User: The target is 5-carboxymethyl-2-hydroxymuconate isomerase from Endozoicomonas.

Target sequence: MPHCIIEYSADIEQKYSIKELVSGIHQGALESGLFRAEDIKSRAFPCEYFQTAAPDQSFVHVTVRIMKGRTPAQKKGLSQKVLSAAEQIIPDVNILTVEILDIDTDSYSKRVVRKQCE

Starting minibinder: GHHHDEDDEELPNVFFNGPLGKRAEEIAKITDKAEFEKALAALEKDAEAAAKELAKKYKGEDEAEALAEFRRMFKNYYKVLFADQFKRFAKQ

Predicted complex (target, then binder):
Amino acid sequence: MPHCIIEYSADIEQKYSIKELVSGIHQGALESGLFRAEDIKSRAFPCEYFQTAAPDQSFVHVTVRIMKGRTPAQKKGLSQKVLSAAEQIIPDVNILTVEILDIDTDSYSKRVVRKQCE
Amino acid sequence: GHHHDEDDEELPNVFFNGPLGKRAEEIAKITDKAEFEKALAALEKDAEAAAKELAKKYKGEDEAEALAEFRRMFKNYYKVLFADQFKRFAKQ
Repeated sequence: MPHCIIEYSADIEQKYSIKELVSGIHQGALESGLFRAEDIKSRAFPCEYFQTAAPDQSFVHVTVRIMKGRTPAQKKGLSQKVLSAAEQIIPDVNILTVEILDIDTDSYSKRVVRKQCE
Repeated sequence: GHHHDEDDEELPNVFFNGPLGKRAEEIAKITDKAEFEKALAALEKDAEAAAKELAKKYKGEDEAEALAEFRRMFKNYYKVLFADQFKRFAKQ
């Protein structure tokens, strides 16, 4: 943890680099100070079929899934930091939202394979 | 059993969930500039000491890398937590 999951209206690819969006949001999570760098995983998914309140109204929704134990203030600071990072990259996207979700920590499983440095 | 996974990737949270975390949240409520700056300086000194202690579980270059990461973590966390005060006091 954390996992940064980016869902975006596919039309934004015409104007913005999704690679840069993923990198910027990843950096926003890193700059929150709440996580070790090695623990952050970020990815994006296009919404090819979507509907909003108006034709061609674009959106990006970011879900950050985290372990339990963060305070409400820490979660709000995280969501604001991630939002700010995304805004720098996609200033013209109509709707940008960030959601912080606690996972069920007791059922979370992880395996890491690390190469030994020489 | 009192075995907790202190190696859980998300929770060596000395800066966030312990006495330092509680102090940081109380400091976030300070409205007087001089009081805030004095409290923040003391907090950063103690956070630095905690980061050094936490890094001791690593060896060699790994200790130095861990210390740099723990410094980044608490400094960035305080930048976010105290953002409103930094804005307010820059205008005074």

Advisor: All structures and binding effects here are computed, not measured.

User: True or false: V80I changes binding very little.

Advisor: False; predicted binding deteriorates. On binder helix 4, isoleucine meets the same target residues as valine: S32, G77 and K81. Binder E9 loses some contact with target K110, but the contacts offer no clear explanation.

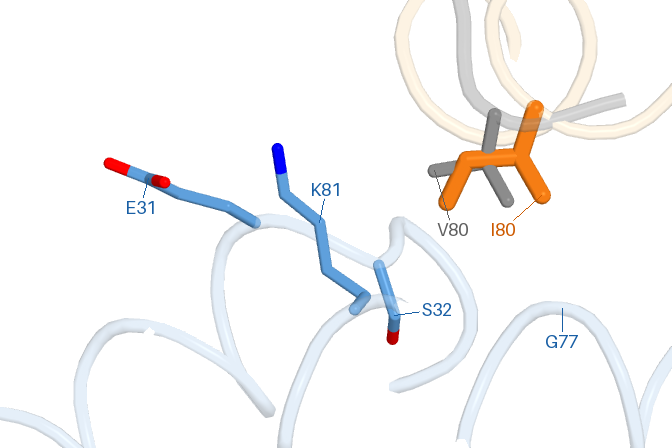
V80I near target E31, S32, G77 and K81, with the old side chain gray, the new one orange and target residues blue. These views use one predicted model apiece and draw its polar contacts as dashes; the text follows the consensus of the predictions, so the two can differ.

User: Does E9W disrupt association with the target?

Advisor: Yes, modelled association is disrupted. On helix 1, E9 hydrogen-bonds to target M1 and Y108 and forms a salt bridge with K110. Tryptophan instead rests against target M67 and T105 in a shifted pose, apparently a poor trade for those polar links.

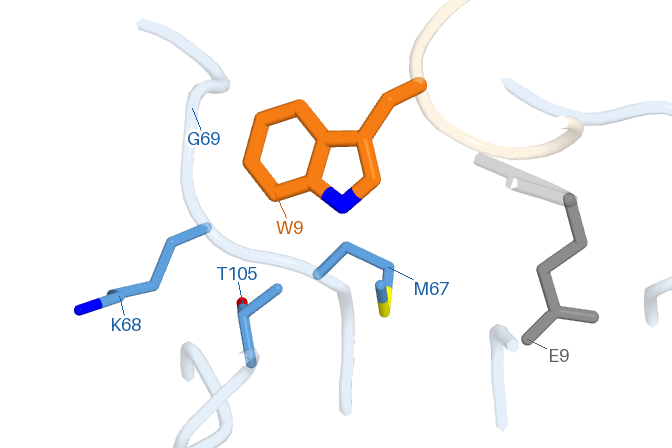
E9W near target M67 and T105, with the old binder overlaid on the new pose.

User: Is E69W a neutral change?

Advisor: No, it is predicted to be highly detrimental. On helix 4, E69 pairs with target R36 and hydrogen-bonds to the A37 backbone. The variant cannot be placed reliably, perhaps because a bulky, uncharged ring suits neither partner.

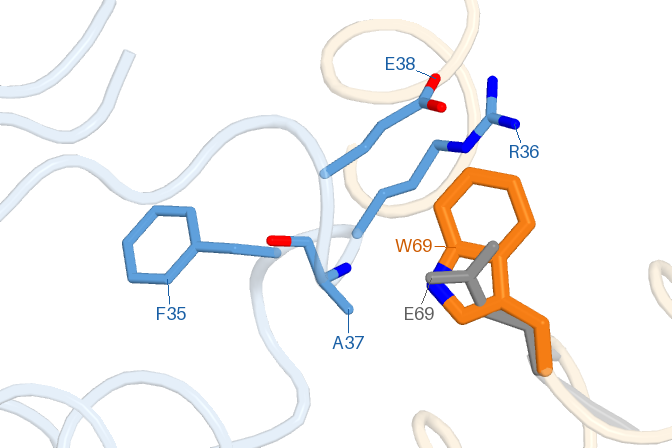
E69W near target R36 and A37, overlaid on the earlier pose.

User: Would L11F, G60E, E69D and V80N together leave binding unaffected?

Advisor: No, predicted binding rises, making this the incumbent. Binder F11 leans against target R70, which leucine only grazed. Binder D69 keeps glutamate's contacts, and position 60 still has no steady partner. N80 replaces valine's packing with hydrogen bonds to target K81 and the E31 and S32 backbone. The pose also shifts, and no single mutation can take the credit.

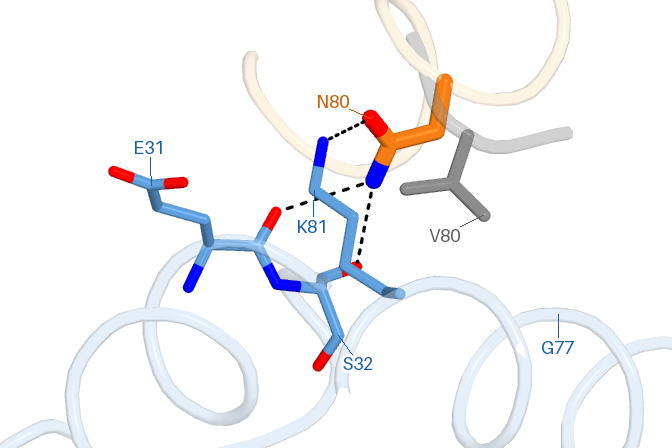
V80N near target E31, S32, G77 and K81.

User: Does N80W reduce affinity?

Advisor: Yes, it sharply reduces predicted affinity. Tryptophan keeps the bond to target S32 but loses those to E31 and K81, reaching A73 and Q74 as the pose shifts. A small polar group seems to fit better.

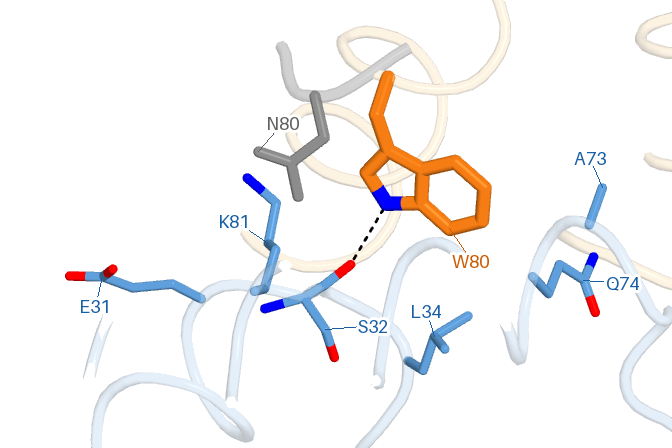
N80W near target E31, S32, A73, Q74 and K81.

User: Rate R72Y: helps, hurts, or neutral?

Advisor: It hurts, by prediction. From helix 4, R72 hydrogen-bonds to the backbone of target L30 and F35. Tyrosine still touches L30 but loses both bonds, and the pose moves. Arginine's reach and multiple donors probably matter.

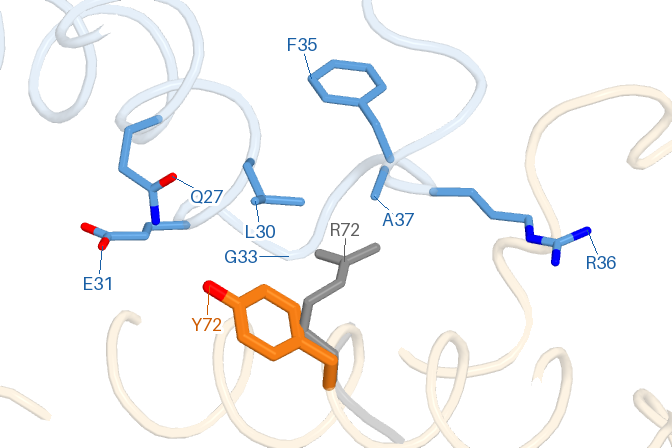
R72Y near target L30 and F35.

User: True or false: combining E6M, D8L, D69E and N76Q changes binding very little.

Advisor: False; computed binding deteriorates. On helix 1, positions 6 and 8 have little target contact before or after. In a shifted pose, binder E69 loses aspartate's salt bridge to target R36, while Q76 adds a backbone bond to target E31 and contact with G33. The blame cannot be assigned.

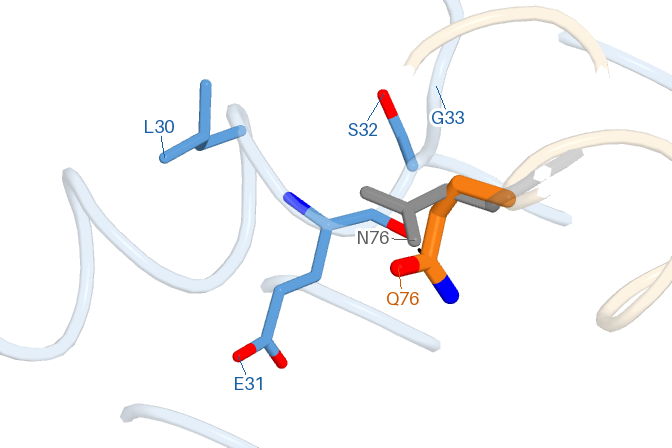
N76Q near target E31 and G33.

User: Does Y77V disrupt association?

Advisor: Yes, modelled association is severely disrupted. On helix 4, Y77 lies against target L34 and Q74. Valine reaches only G33 and the binder shifts, suggesting that a large side chain is needed to span this surface.

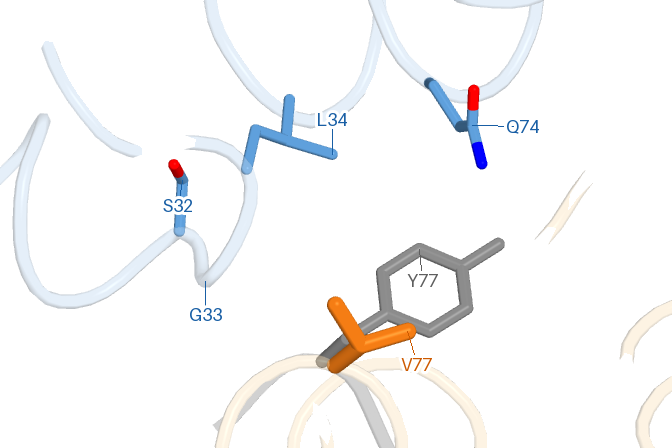
Y77V near target G33, L34 and Q74.

User: Is P12I neutral?

Advisor: No, it is predicted to be beneficial and joins the incumbent. Proline on helix 1 has no steady target contact, whereas isoleucine settles against target G69 and R70. Binder F11 also gains contact with target R36. Added nonpolar packing plausibly explains the gain.

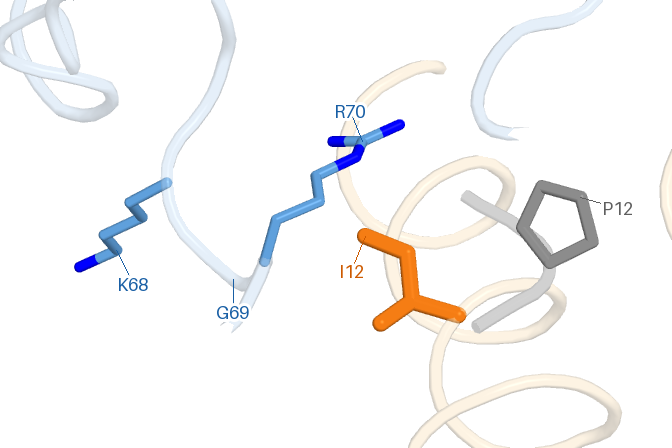
P12I near target K68, G69 and R70.

User: Would D62Q, D69Q, M73L and Y77N together leave binding unaffected?

Advisor: No, predicted binding drops steeply. These helix 4 mutations remove the charges that pair with target R114 and R36, the methionine covering G33, F35 and R36, and the ring against L34 and Q74. No reliable pose emerges, so their effects cannot be separated.

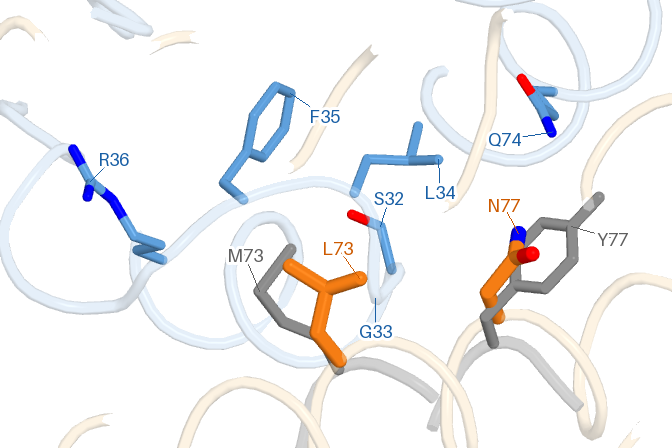
M73L and Y77N near target G33, L34, F35, R36 and Q74.

User: Does N17Q reduce affinity?

Advisor: No, it raises predicted affinity and is carried forward. On helix 1, asparagine hydrogen-bonds to target G69 and Q74, while glutamine simply rests against G69. However, binder F16 gains packing and a backbone bond with target Q74, and binder E25 bonds to target T71. The benefit may come through these other residues.

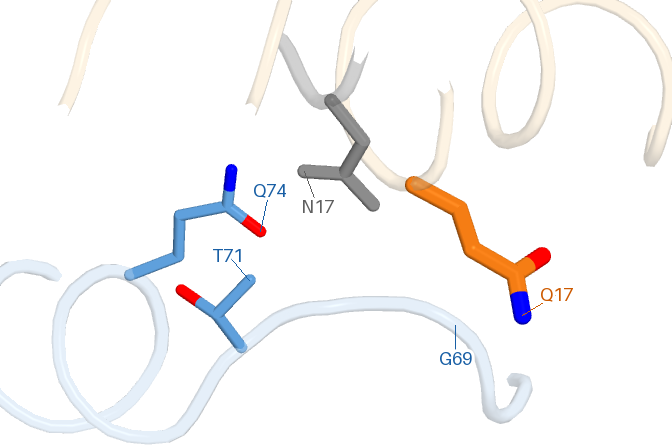
N17Q near target G69, T71 and Q74.

User: Rate I12K: helps, hurts, or neutral?

Advisor: It hurts badly in the predictions. Lysine gains a backbone bond to target K68 but loses isoleucine's packing with G69 and brings positive charge beside R70. Repulsion is a likely cause, and binder E9, F11 and F16 also lose contacts.

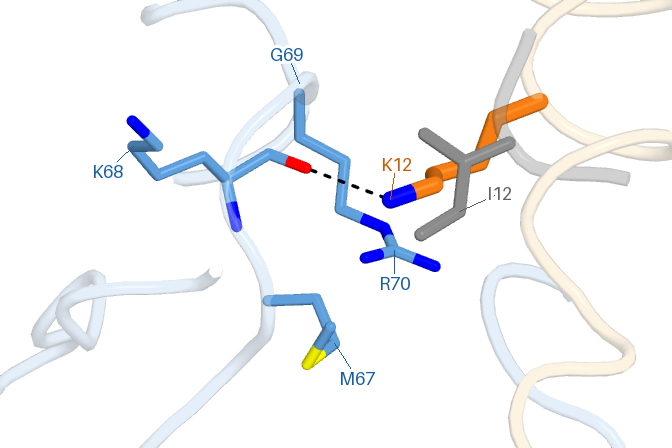
I12K near target K68, G69 and R70.

User: True or false: D69E alone changes binding very little.

Advisor: True; predicted binding is about the same, and the incumbent keeps D69. Glutamate retains the backbone bond to target A37 but loses the salt bridge and packing with R36. That bridge appears dispensable here, which hints that the other mutations mattered in the earlier group containing D69E.

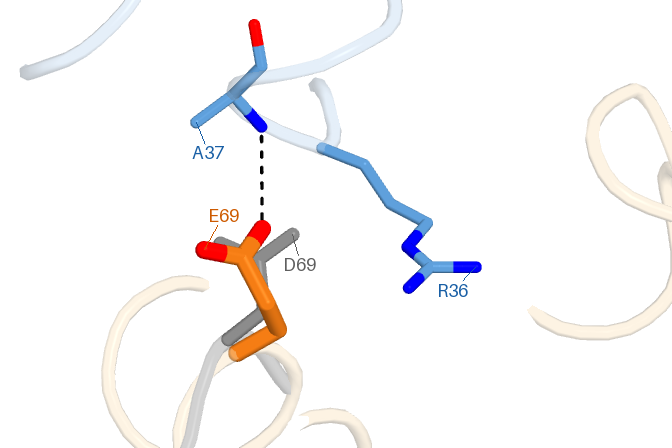
D69E near target R36 and A37.

User: Does N80V disrupt association?

Advisor: Yes, modelled association is weakened. Valine only brushes target E31 and S32, and its side chain cannot make asparagine's bonds to their backbone. This isolated reversal supports N80 as a contributor to the earlier grouped gain.

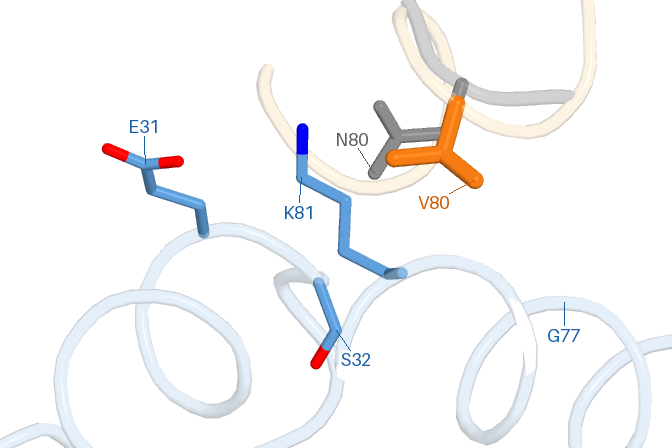
N80V near target E31, S32, G77 and K81.

User: Is the combination of I12T, Q17H, F70A and N76Y neutral?

Advisor: No, it is predicted to be very detrimental. Binder T12 trades packing for a hydrogen bond to target R70, and H17 adds one to target G69. On helix 4, A70 gives up phenylalanine's contact with target R36, while Y76 meets target E31, which asparagine only skimmed. The pose shifts and binder F16 leaves target Q74. Lost packing may outweigh the new bonds, but no mutation is isolated.

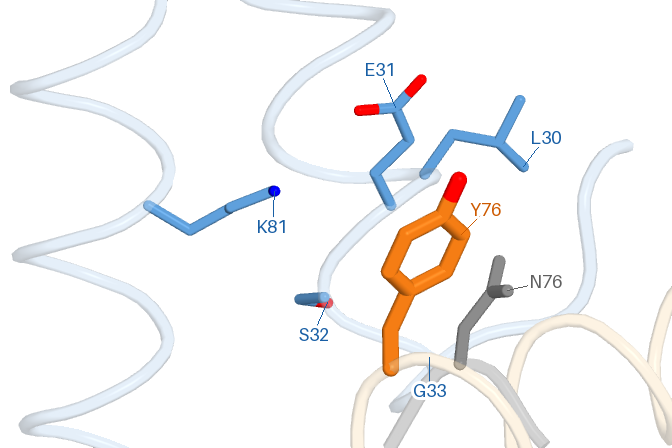
N76Y near target L30, E31, S32 and G33.

User: Would F16L leave binding unaffected?

Advisor: No, predicted binding drops sharply. Leucine still touches target L34 and Q74 and adds R70, but the backbone bond to Q74 disappears, along with contacts from binder E9, F11 and E25. The aromatic ring may help seat helix 1.

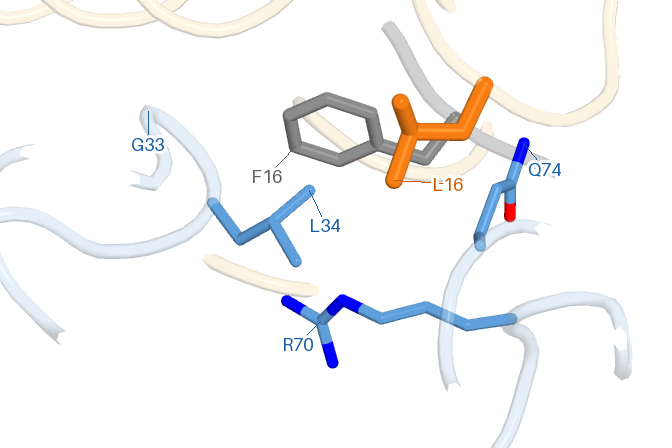
F16L near target L34, R70 and Q74.

User: Which design is best overall?

Advisor: The incumbent carrying L11F, P12I, N17Q, G60E, E69D and V80N. It is predicted to bind far better than the start, with a confidently modelled interface.

Final sequence: GHHHDEDDEEFINVFFQGPLGKRAEEIAKITDKAEFEKALAALEKDAEAAAKELAKKYKEEDEAEALADFRRMFKNYYKNLFADQFKRFAKQ

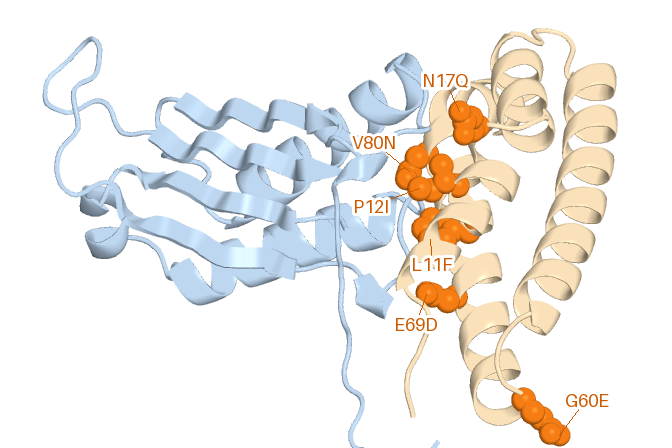
The final complex, with the target pale blue, the binder pale orange and side chains that differ from the start as orange spheres.

User: What does this target want from a binder?

Advisor: The predictions favor aromatic rings at binder positions 16 and 77, against target L34 and Q74, and nonpolar isoleucine at 12, against target G69 and R70. Glutamine is preferred to asparagine at binder 17.

They also favor hydrogen bonds to the target's backbone: arginine at binder 72 for L30 and F35, asparagine at 80 for E31 and S32, and either acidic residue at 69 for A37. Binder F11, F70 and M73 surround target R36, and binder D62 pairs with target R114, though none is tested alone.

They disfavor tryptophan at binder 9, 69 or 80, valine or isoleucine at 80, lysine beside target R70, and smaller side chains at binder 16 or 77.